Our target was YjcQ, a protein from Enterococcus. The site combined loops carrying exposed phenylalanines with parts of the neighbouring helices and strands, and the binder was a nanobody.

Here is the target sequence, possibly just one domain: MDNLTNEAKFLLTSMYDVYLKKRKNKVIRKDAMFFGNLEDIHSSIMPKWQIEDVKSVCLELKKHKFISGTQASNTILFITLTTEAIASLEITFGDRANNILEFLAKIKNAIPFA

And here is the starting nanobody: EVQLVESGGGLVKPGGSLRLSCAASGFSISDYLMAWFRQAPGKEREFVSAILSSGITYYADSVKGRFTISRDNAKNSLYLQMNSLRAEDTAVYYCAAVDLDPDPDVIIYWGQGTLVTVSS

Modelled complex:
Amino acid sequence: MDNLTNEAKFLLTSMYDVYLKKRKNKVIRKDAMFFGNLEDIHSSIMPKWQIEDVKSVCLELKKHKFISGTQASNTILFITLTTEAIASLEITFGDRANNILEFLAKIKNAIPFA
Amino acid sequence: EVQLVESGGGLVKPGGSLRLSCAASGFSISDYLMAWFRQAPGKEREFVSAILSSGITYYADSVKGRFTISRDNAKNSLYLQMNSLRAEDTAVYYCAAVDLDPDPDVIIYWGQGTLVTVSS
Repeated sequence: MDNLTNEAKFLLTSMYDVYLKKRKNKVIRKDAMFFGNLEDIHSSIMPKWQIEDVKSVCLELKKHKFISGTQASNTILFITLTTEAIASLEITFGDRANNILEFLAKIKNAIPFA
Repeated sequence: EVQLVESGGGLVKPGGSLRLSCAASGFSISDYLMAWFRQAPGKEREFVSAILSSGITYYADSVKGRFTISRDNAKNSLYLQMNSLRAEDTAVYYCAAVDLDPDPDVIIYWGQGTLVTVSS
């Protein structure tokens, strides 16, 4: 996680928050790890960002193996948190929502356009 | 051997309906995300819809409210109900089984496709 930009840390940590909420609501692990396509991430998690920036950050996360997905035309299909991402995020945050919210607030202050 | 065979394509007038089927063999669809894609002549293959093993569904914006994806794990089959068809829905439709677990890449198994033509 240390090799990521602040924008990538923000998106990845936001995805983890969603994952934990799904898991606490008894969604099975592999479905909780699935986030749909780029458009779904944009609309549900980062609606205030330009979609091209969301795409760029998703590609950064994919390069570092924190998400998987299939790049197509102007989108990324089947965006899924990797087991490596979940393991890294569990070390950092556990399952505690307060730790995640504090981190997101701190990172948001470091992103000039968020 | 993994096989996906689509059927139910054909010619239909605008506003009409078709139901596509995809029969899987050599594996159980219950463990997979199942999806429909389509490819119009001269265009790239595009996402239409997906259904998770839990039954959660996803749709491309262009088909929301008109198309319904479903699965029948007991028959090892995937379906696409297409209503209010338009000329721009004309394409070869492909069934896909998506393995989300392989790191770092998603693996997709494709069917042969079935042609849907929407024309007066």

All structures and effects came from a predictive model, so real binding may differ. Numbering runs sequentially along each chain, without an antibody scheme.

At the start, binder Leu33, Leu52, Tyr58 and Leu100 lay against target Phe34, while binder Leu33, Phe37, Phe47, Val98, Val106 and Ile108 surrounded target Phe78. Each candidate was built from, and compared with, the best design so far, which I'll call the parent sequence. Every swap was in the binder.

We began with Tyr32 to Phe, Leu52 to Ile and Leu100 to Ile, which were expected to leave affinity about unchanged. Position 32 lost only a marginal contact with target Lys30, and both isoleucines kept the leucines' partners, including target Phe34. The parent sequence stayed.

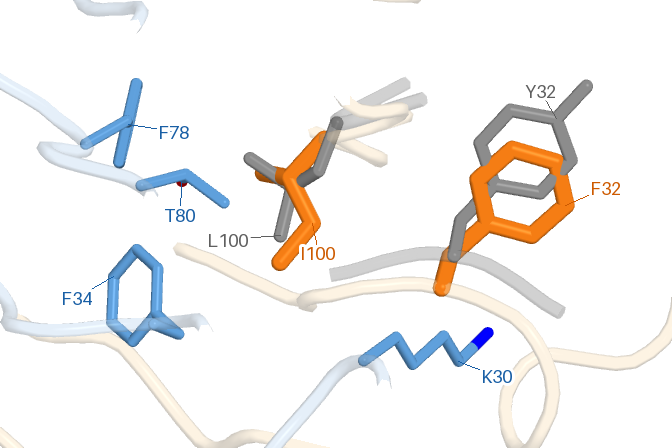
Leu100 to Ile and Tyr32 to Phe near target Lys30 and Phe34, with old side chains gray, new ones orange and target residues blue. Throughout, dashed lines are the polar contacts of just the one model drawn; some don't hold up in repeat predictions, and the text doesn't count them.

Leu52 to Ile, Ser54 to Gly and Val106 to Ile were expected to enhance affinity. In CDR2, Ile52 kept its contacts, and Gly54 gave up a side-chain hydrogen bond to target Asp31 while retaining the backbone one. In CDR3, the longer Ile106 reached target Gly69 as well as Phe78, a plausible contribution. This became the parent sequence.

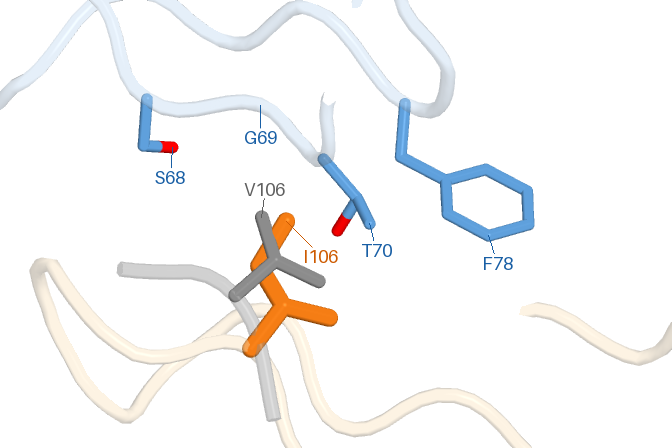
Val106 to Ile beside target Gly69 and Phe78.

With Ser53 to Asp, Tyr58 to Ala and Asp103 to Ala, the candidate was predicted to bind far more weakly. It could not be placed reliably, so we can only reason from the old contacts. Alanine removed the ring that had covered target Phe34, Gly36 and Asp40, and Asp53 may have repelled target Asp31.

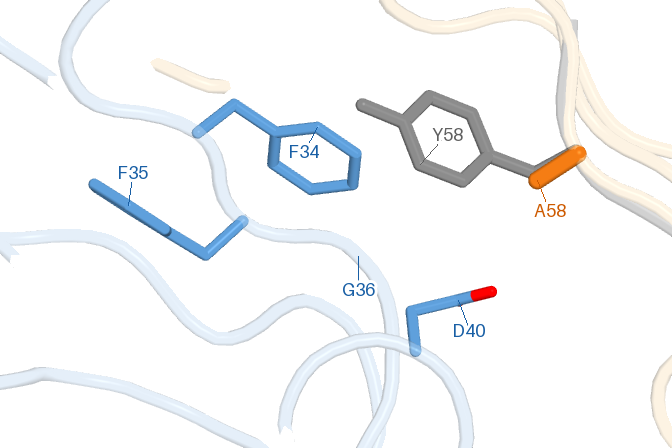
Tyr58 to Ala, overlaid on the parent's pose, near target Phe34 and Asp40.

Val98 to Ile, Leu100 to Ile and Asp103 to Ala gave what was expected to be a weaker binder. The isoleucines still met target Phe78 and Phe34, respectively, and position 103 remained peripheral. The contacts did not explain the decline.

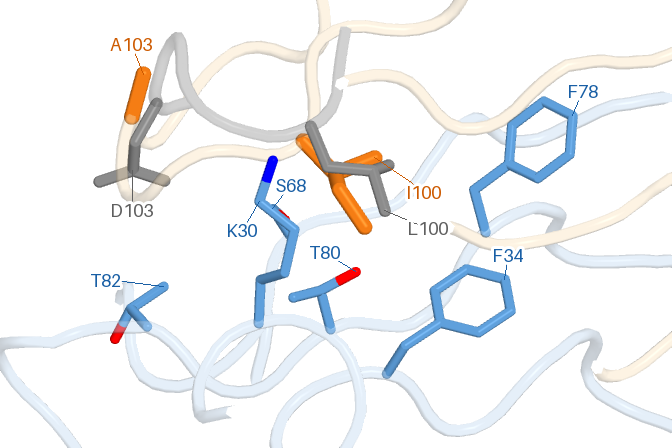
Leu100 to Ile and Asp103 to Ala near target Phe34, Ser68 and Thr82.

Next came Ile52 to Val, Gly54 to Glu and Val98 to Ile, expected to reduce affinity sharply. No dependable pose emerged. Since the backbone of Gly54 had bonded to target Asp31, glutamate there may have brought like charges together.

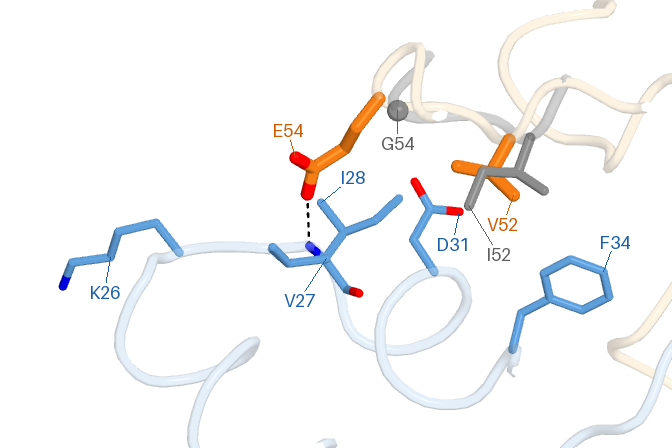
Gly54 to Glu and Ile52 to Val near target Asp31 and Phe34.

The candidate carrying Val98 to Leu, Asp103 to Thr and Ile106 to Lys was predicted to bind much more weakly. Leu98 stayed on target Phe78, and new hydrogen bonds appeared, including from Lys106 to target Ser68 and Thr80. But position 106 left target Gly69 and Phe78, suggesting that polar bonds were poor compensation for nonpolar packing.

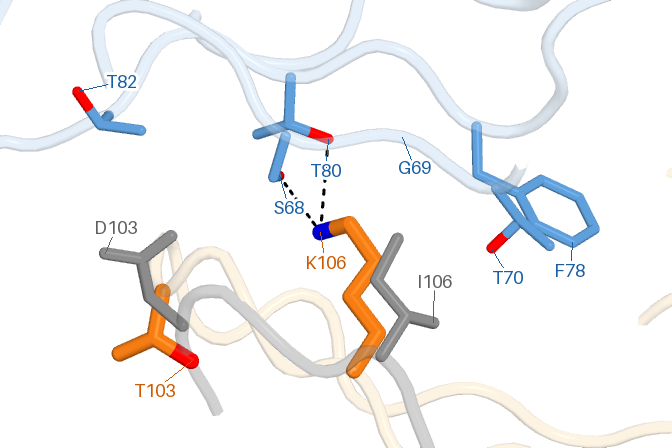
Ile106 to Lys and Asp103 to Thr near target Ser68, Phe78 and Thr80.

Tyr58 to Ile, Leu100 to Val and Asp103 to Gly were together expected to reduce affinity. Ile58 held target Phe34 but lost Gly36 and Asp40, while Val100 no longer reached that phenylalanine. The smaller side chains probably left the site less well covered.

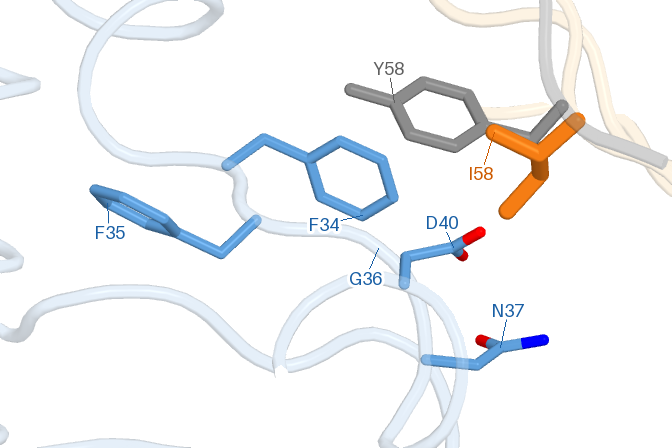
Tyr58 to Ile beside target Phe34, Gly36 and Asp40.

After Ser30 to Thr, Gly54 to Ser and Ile56 to Thr, predicted affinity was much the same. Positions 30 and 56 had no lasting contact before or after, and Ser54 preserved the backbone bond to target Asp31. Binder Asp103 picked up target Thr82 and Thr83 without evident benefit, and the parent sequence was retained.

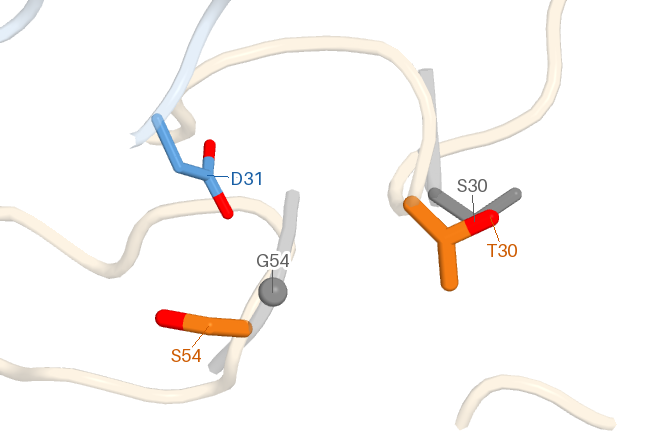
Gly54 to Ser and Ser30 to Thr, with target Asp31.

Swapping binder Asp31 to Phe, Leu33 to Lys and Tyr58 to Arg was expected to make a far weaker binder. Its placement was uncertain. Leu33 had bridged target Phe34 and Phe78, where burying a charge would probably be costly, and the ring of Tyr58 was gone too.

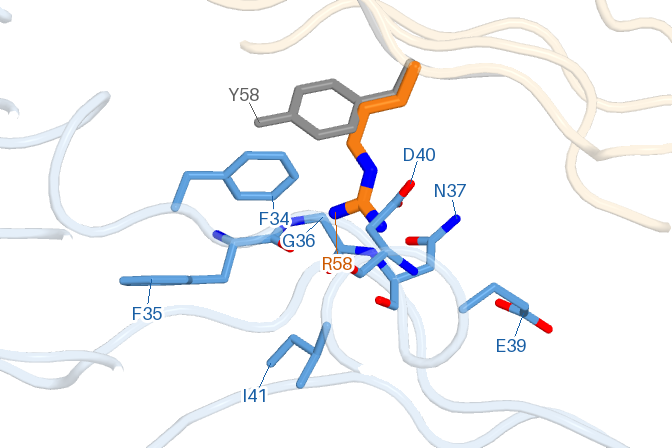
Tyr58 to Arg, overlaid on the parent's pose, near target Phe34 and Asp40.

With Leu100 to Ile, Pro102 to Gly and Pro104 to Gly, the nanobody was predicted to bind more tightly. Ile100 now met target Phe78 and Thr80 as well as Phe34. Neither proline had made steady contact, whereas both glycines brushed the target. Ile100 had appeared earlier without a gain, so replacing the rigid prolines may have let CDR3 settle closer. All three swaps entered the parent sequence.

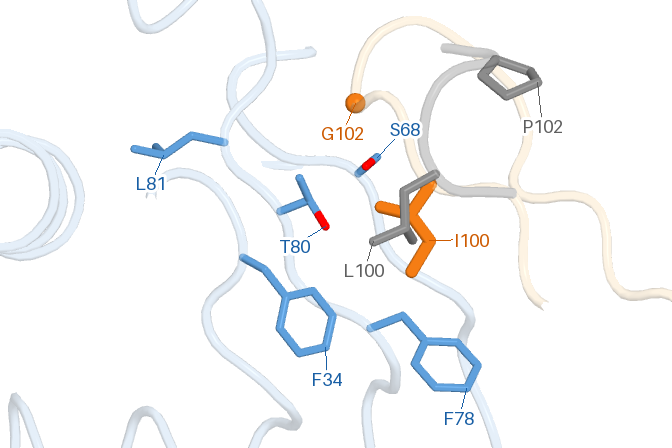
Pro102 to Gly and Leu100 to Ile near target Phe34, Phe78 and Thr80, with the old binder overlaid on the new pose.

Ser53 to Arg, Gly54 to Lys and Tyr58 to Leu were expected to reduce affinity greatly. The model found no convincing arrangement. Ser53 and Gly54 had hydrogen-bonded to target Lys30 and Asp31, respectively, and long, positive side chains may have crowded that spot or repelled the lysine.

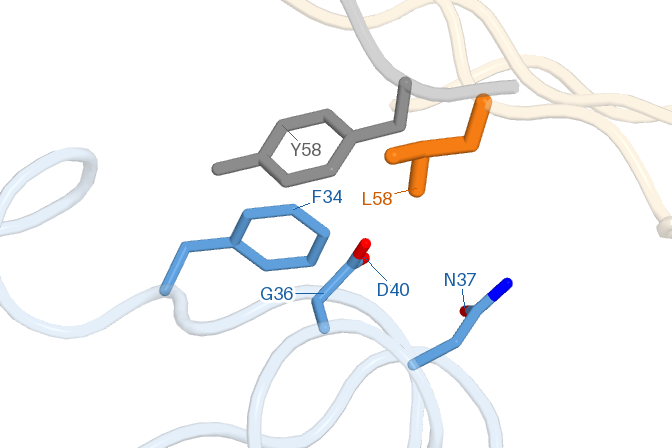
Tyr58 to Leu near target Phe34, Gly36 and Asp40.

Weaker binding was predicted for Ile52 to Val, Gly54 to Ser and Val98 to Ile. The swapped positions kept their partners, and Ser54 even added contact with target Asp31. Elsewhere, though, binder Asp103 lost its bond to target Thr83 and binder Ile106 left target Phe78, so the cost may have been indirect.

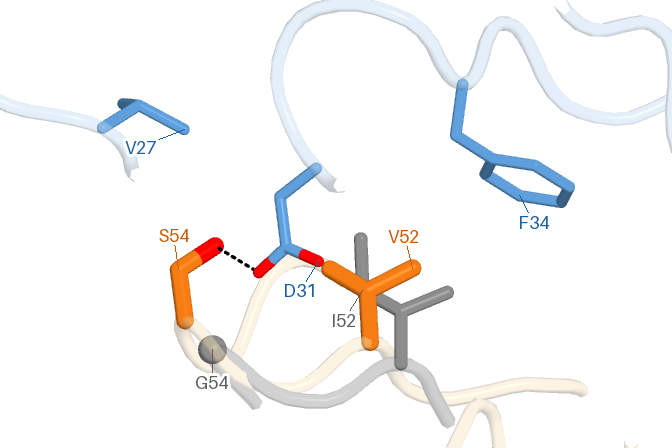
Ile52 to Val and Gly54 to Ser beside target Asp31 and Phe34.

The candidate with Ser28 to Thr, Ile29 to Phe and Asp103 to Ala was expected to be a stronger binder. Ala103 gave up aspartate's hydrogen bond to target Thr83, but the backbone of binder Gly102 now bonded to that threonine. Ala103 had earlier appeared in unsuccessful candidates, so any benefit may have depended on the flanking glycines. Positions 28 and 29 stayed off the target, though they could have shaped CDR1. This became the parent sequence.

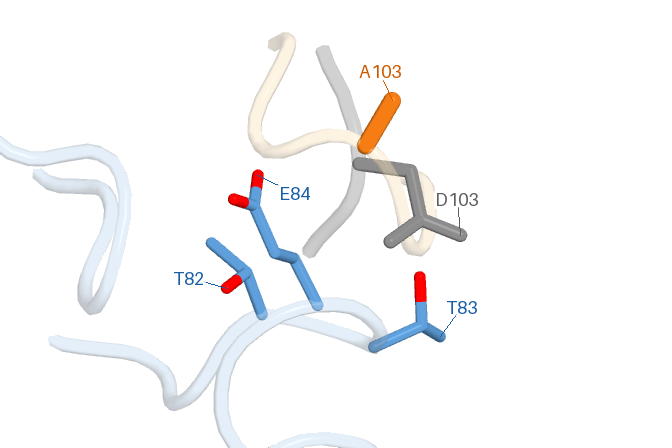
Asp103 to Ala near target Thr82, Thr83 and Glu84.

Ser53 to Lys, Gly102 to Ala and Ile108 to Ala were expected to reduce affinity substantially. Ala102 lost the bonding to target Thr83, Ala108 lost a light contact with target Phe78, and binder Ile106 left target Ser68 and Gly69. Gains, including Lys53 against target Ile28 and a salt bridge from binder Asp101 to target Lys30, apparently could not offset the disturbed CDR3.

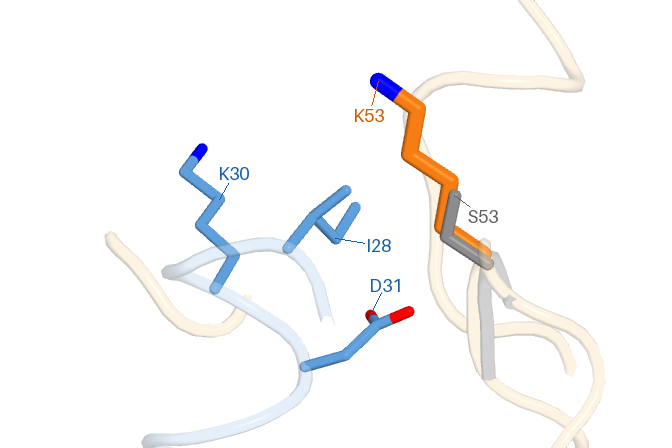
Ser53 to Lys near target Ile28, Lys30 and Asp31.

For Ile52 to His, Ile100 to Ser and Ile106 to Gln, the prediction was much weaker binding. His52 hydrogen-bonded to target Asp31, and Gln106 to target Ser68, Thr70 and the Phe78 backbone. Yet Ser100 abandoned target Phe34, and Gln106 stopped packing against Phe78. Polar groups must shed water to bond, so they probably repaid little of the lost hydrophobic contact.

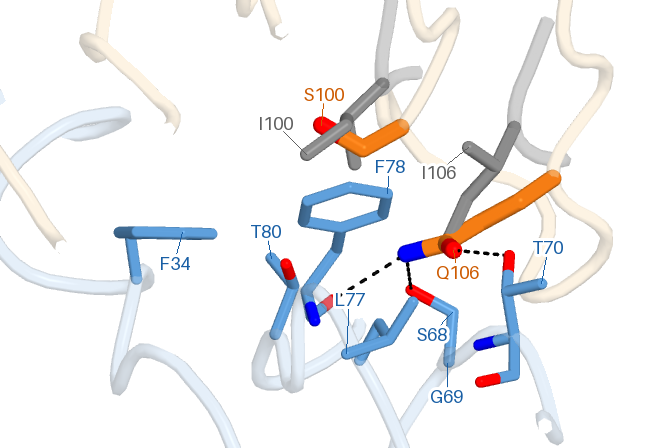
Ile106 to Gln and Ile100 to Ser near target Phe34, Thr70 and Phe78.

Tyr58 to Leu, Gly102 to His and Gly104 to Tyr produced a candidate predicted to bind more weakly. Leu58 fell short of target Asp40, His102 lost target Thr83, and binder Ile100 came away from target Phe34 and Thr80. Tyr104 found target Lys65 and Glu84, but the new contacts seemed insufficient.

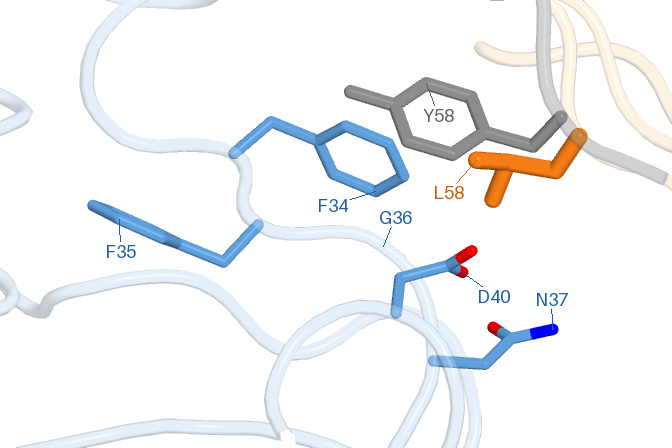
Tyr58 to Leu beside target Phe34, Gly36 and Asp40.

Leu33 to Ile, Ala35 to Val and Gly54 to Asn were expected to lower affinity. Val35 made fuller contact with target Phe78, but Ile33 lost that ring and kept only Phe34. Asn54 rested against target Asp31 without the backbone bond. Either loss could have mattered.

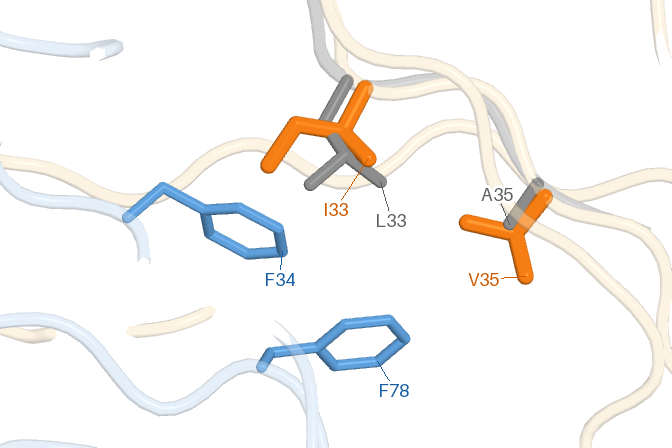
Leu33 to Ile and Ala35 to Val beside target Phe34 and Phe78.

Gly54 to Ser, Gly102 to Pro and Ile106 to Val, all returns to starting residues, were expected to give a weaker binder. Ser54 bonded to target Asp31 through its side chain instead of its backbone. Pro102, lacking an amide hydrogen, only grazed target Thr83, and Val106 kept target Gly69 but lost Ser68 and Phe78. This supported the earlier readings without separating the swaps.

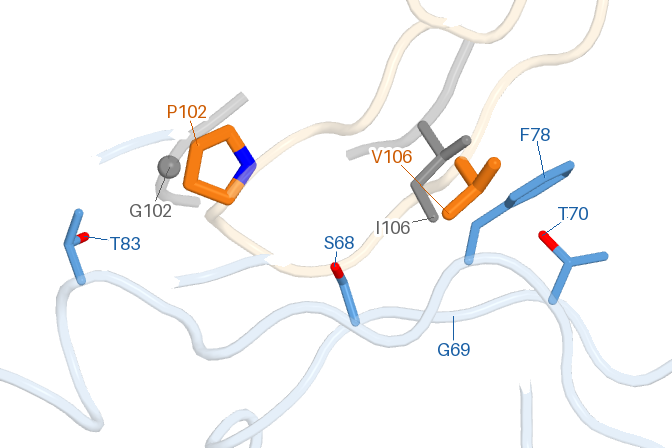
Ile106 to Val and Gly102 to Pro near target Gly69, Phe78 and Thr83.

With binder Asp31 to Gln, Ile52 to Trp and Ile106 to Thr, the candidate was predicted to bind far more weakly. Its pose was too uncertain to interpret. Tryptophan may have been too bulky where Ile52 had met target Asp31 and Phe34, and threonine offered less nonpolar surface for target Phe78.

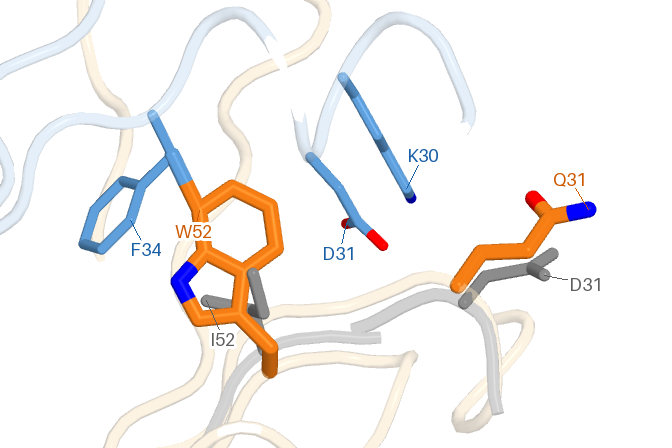
Binder Ile52 to Trp and Asp31 to Gln near target Lys30, Asp31 and Phe34.

The best design overall was therefore the one that introduced Thr28, Phe29 and Ala103, having inherited Ile52, Gly54, Ile100, Gly102, Gly104 and Ile106. It was predicted to bind far more tightly than the start, with a confidently modelled interface.

Here is its sequence: EVQLVESGGGLVKPGGSLRLSCAASGFTFSDYLMAWFRQAPGKEREFVSAIISGGITYYADSVKGRFTISRDNAKNSLYLQMNSLRAEDTAVYYCAAVDIDGAGDIIIYWGQGTLVTVSS

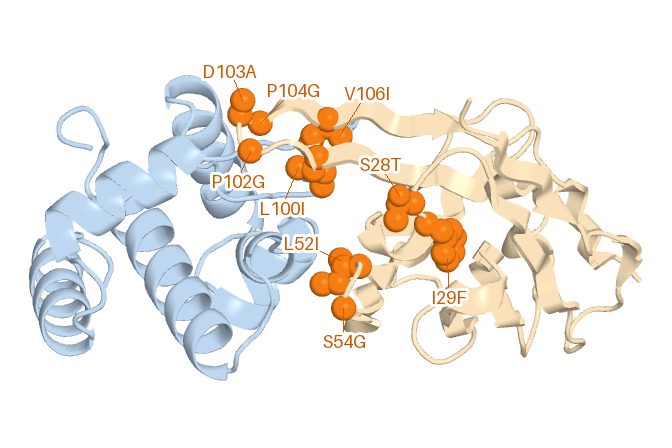
The final complex, with the target pale blue, the binder pale orange and side chains that differ from the start as orange spheres.

So what did this target want? Swaps always came in groups, so single-position lessons remain inferences. The predictions favored a hydrophobic cover over target Phe34 and Phe78, supplied by binder Leu33, Ile52, Val98, Ile100 and Ile106, with framework Phe37 and Phe47. They also favored the broad ring of binder Tyr58, as every candidate replacing it fared worse.

Around that core, they favored small residues whose backbones could hydrogen-bond: glycine, or possibly serine, at binder position 54 for target Asp31, and glycine at 102, within a flexible CDR3, for target Thr83. Binder Asp31 and Glu44 added bonds to target Lys30 and Ser73. The predictions disfavored charges at binder positions 53 and 54, bulky rings at 52, and polar replacements at 33, 100 and 106, even when those brought extra hydrogen bonds.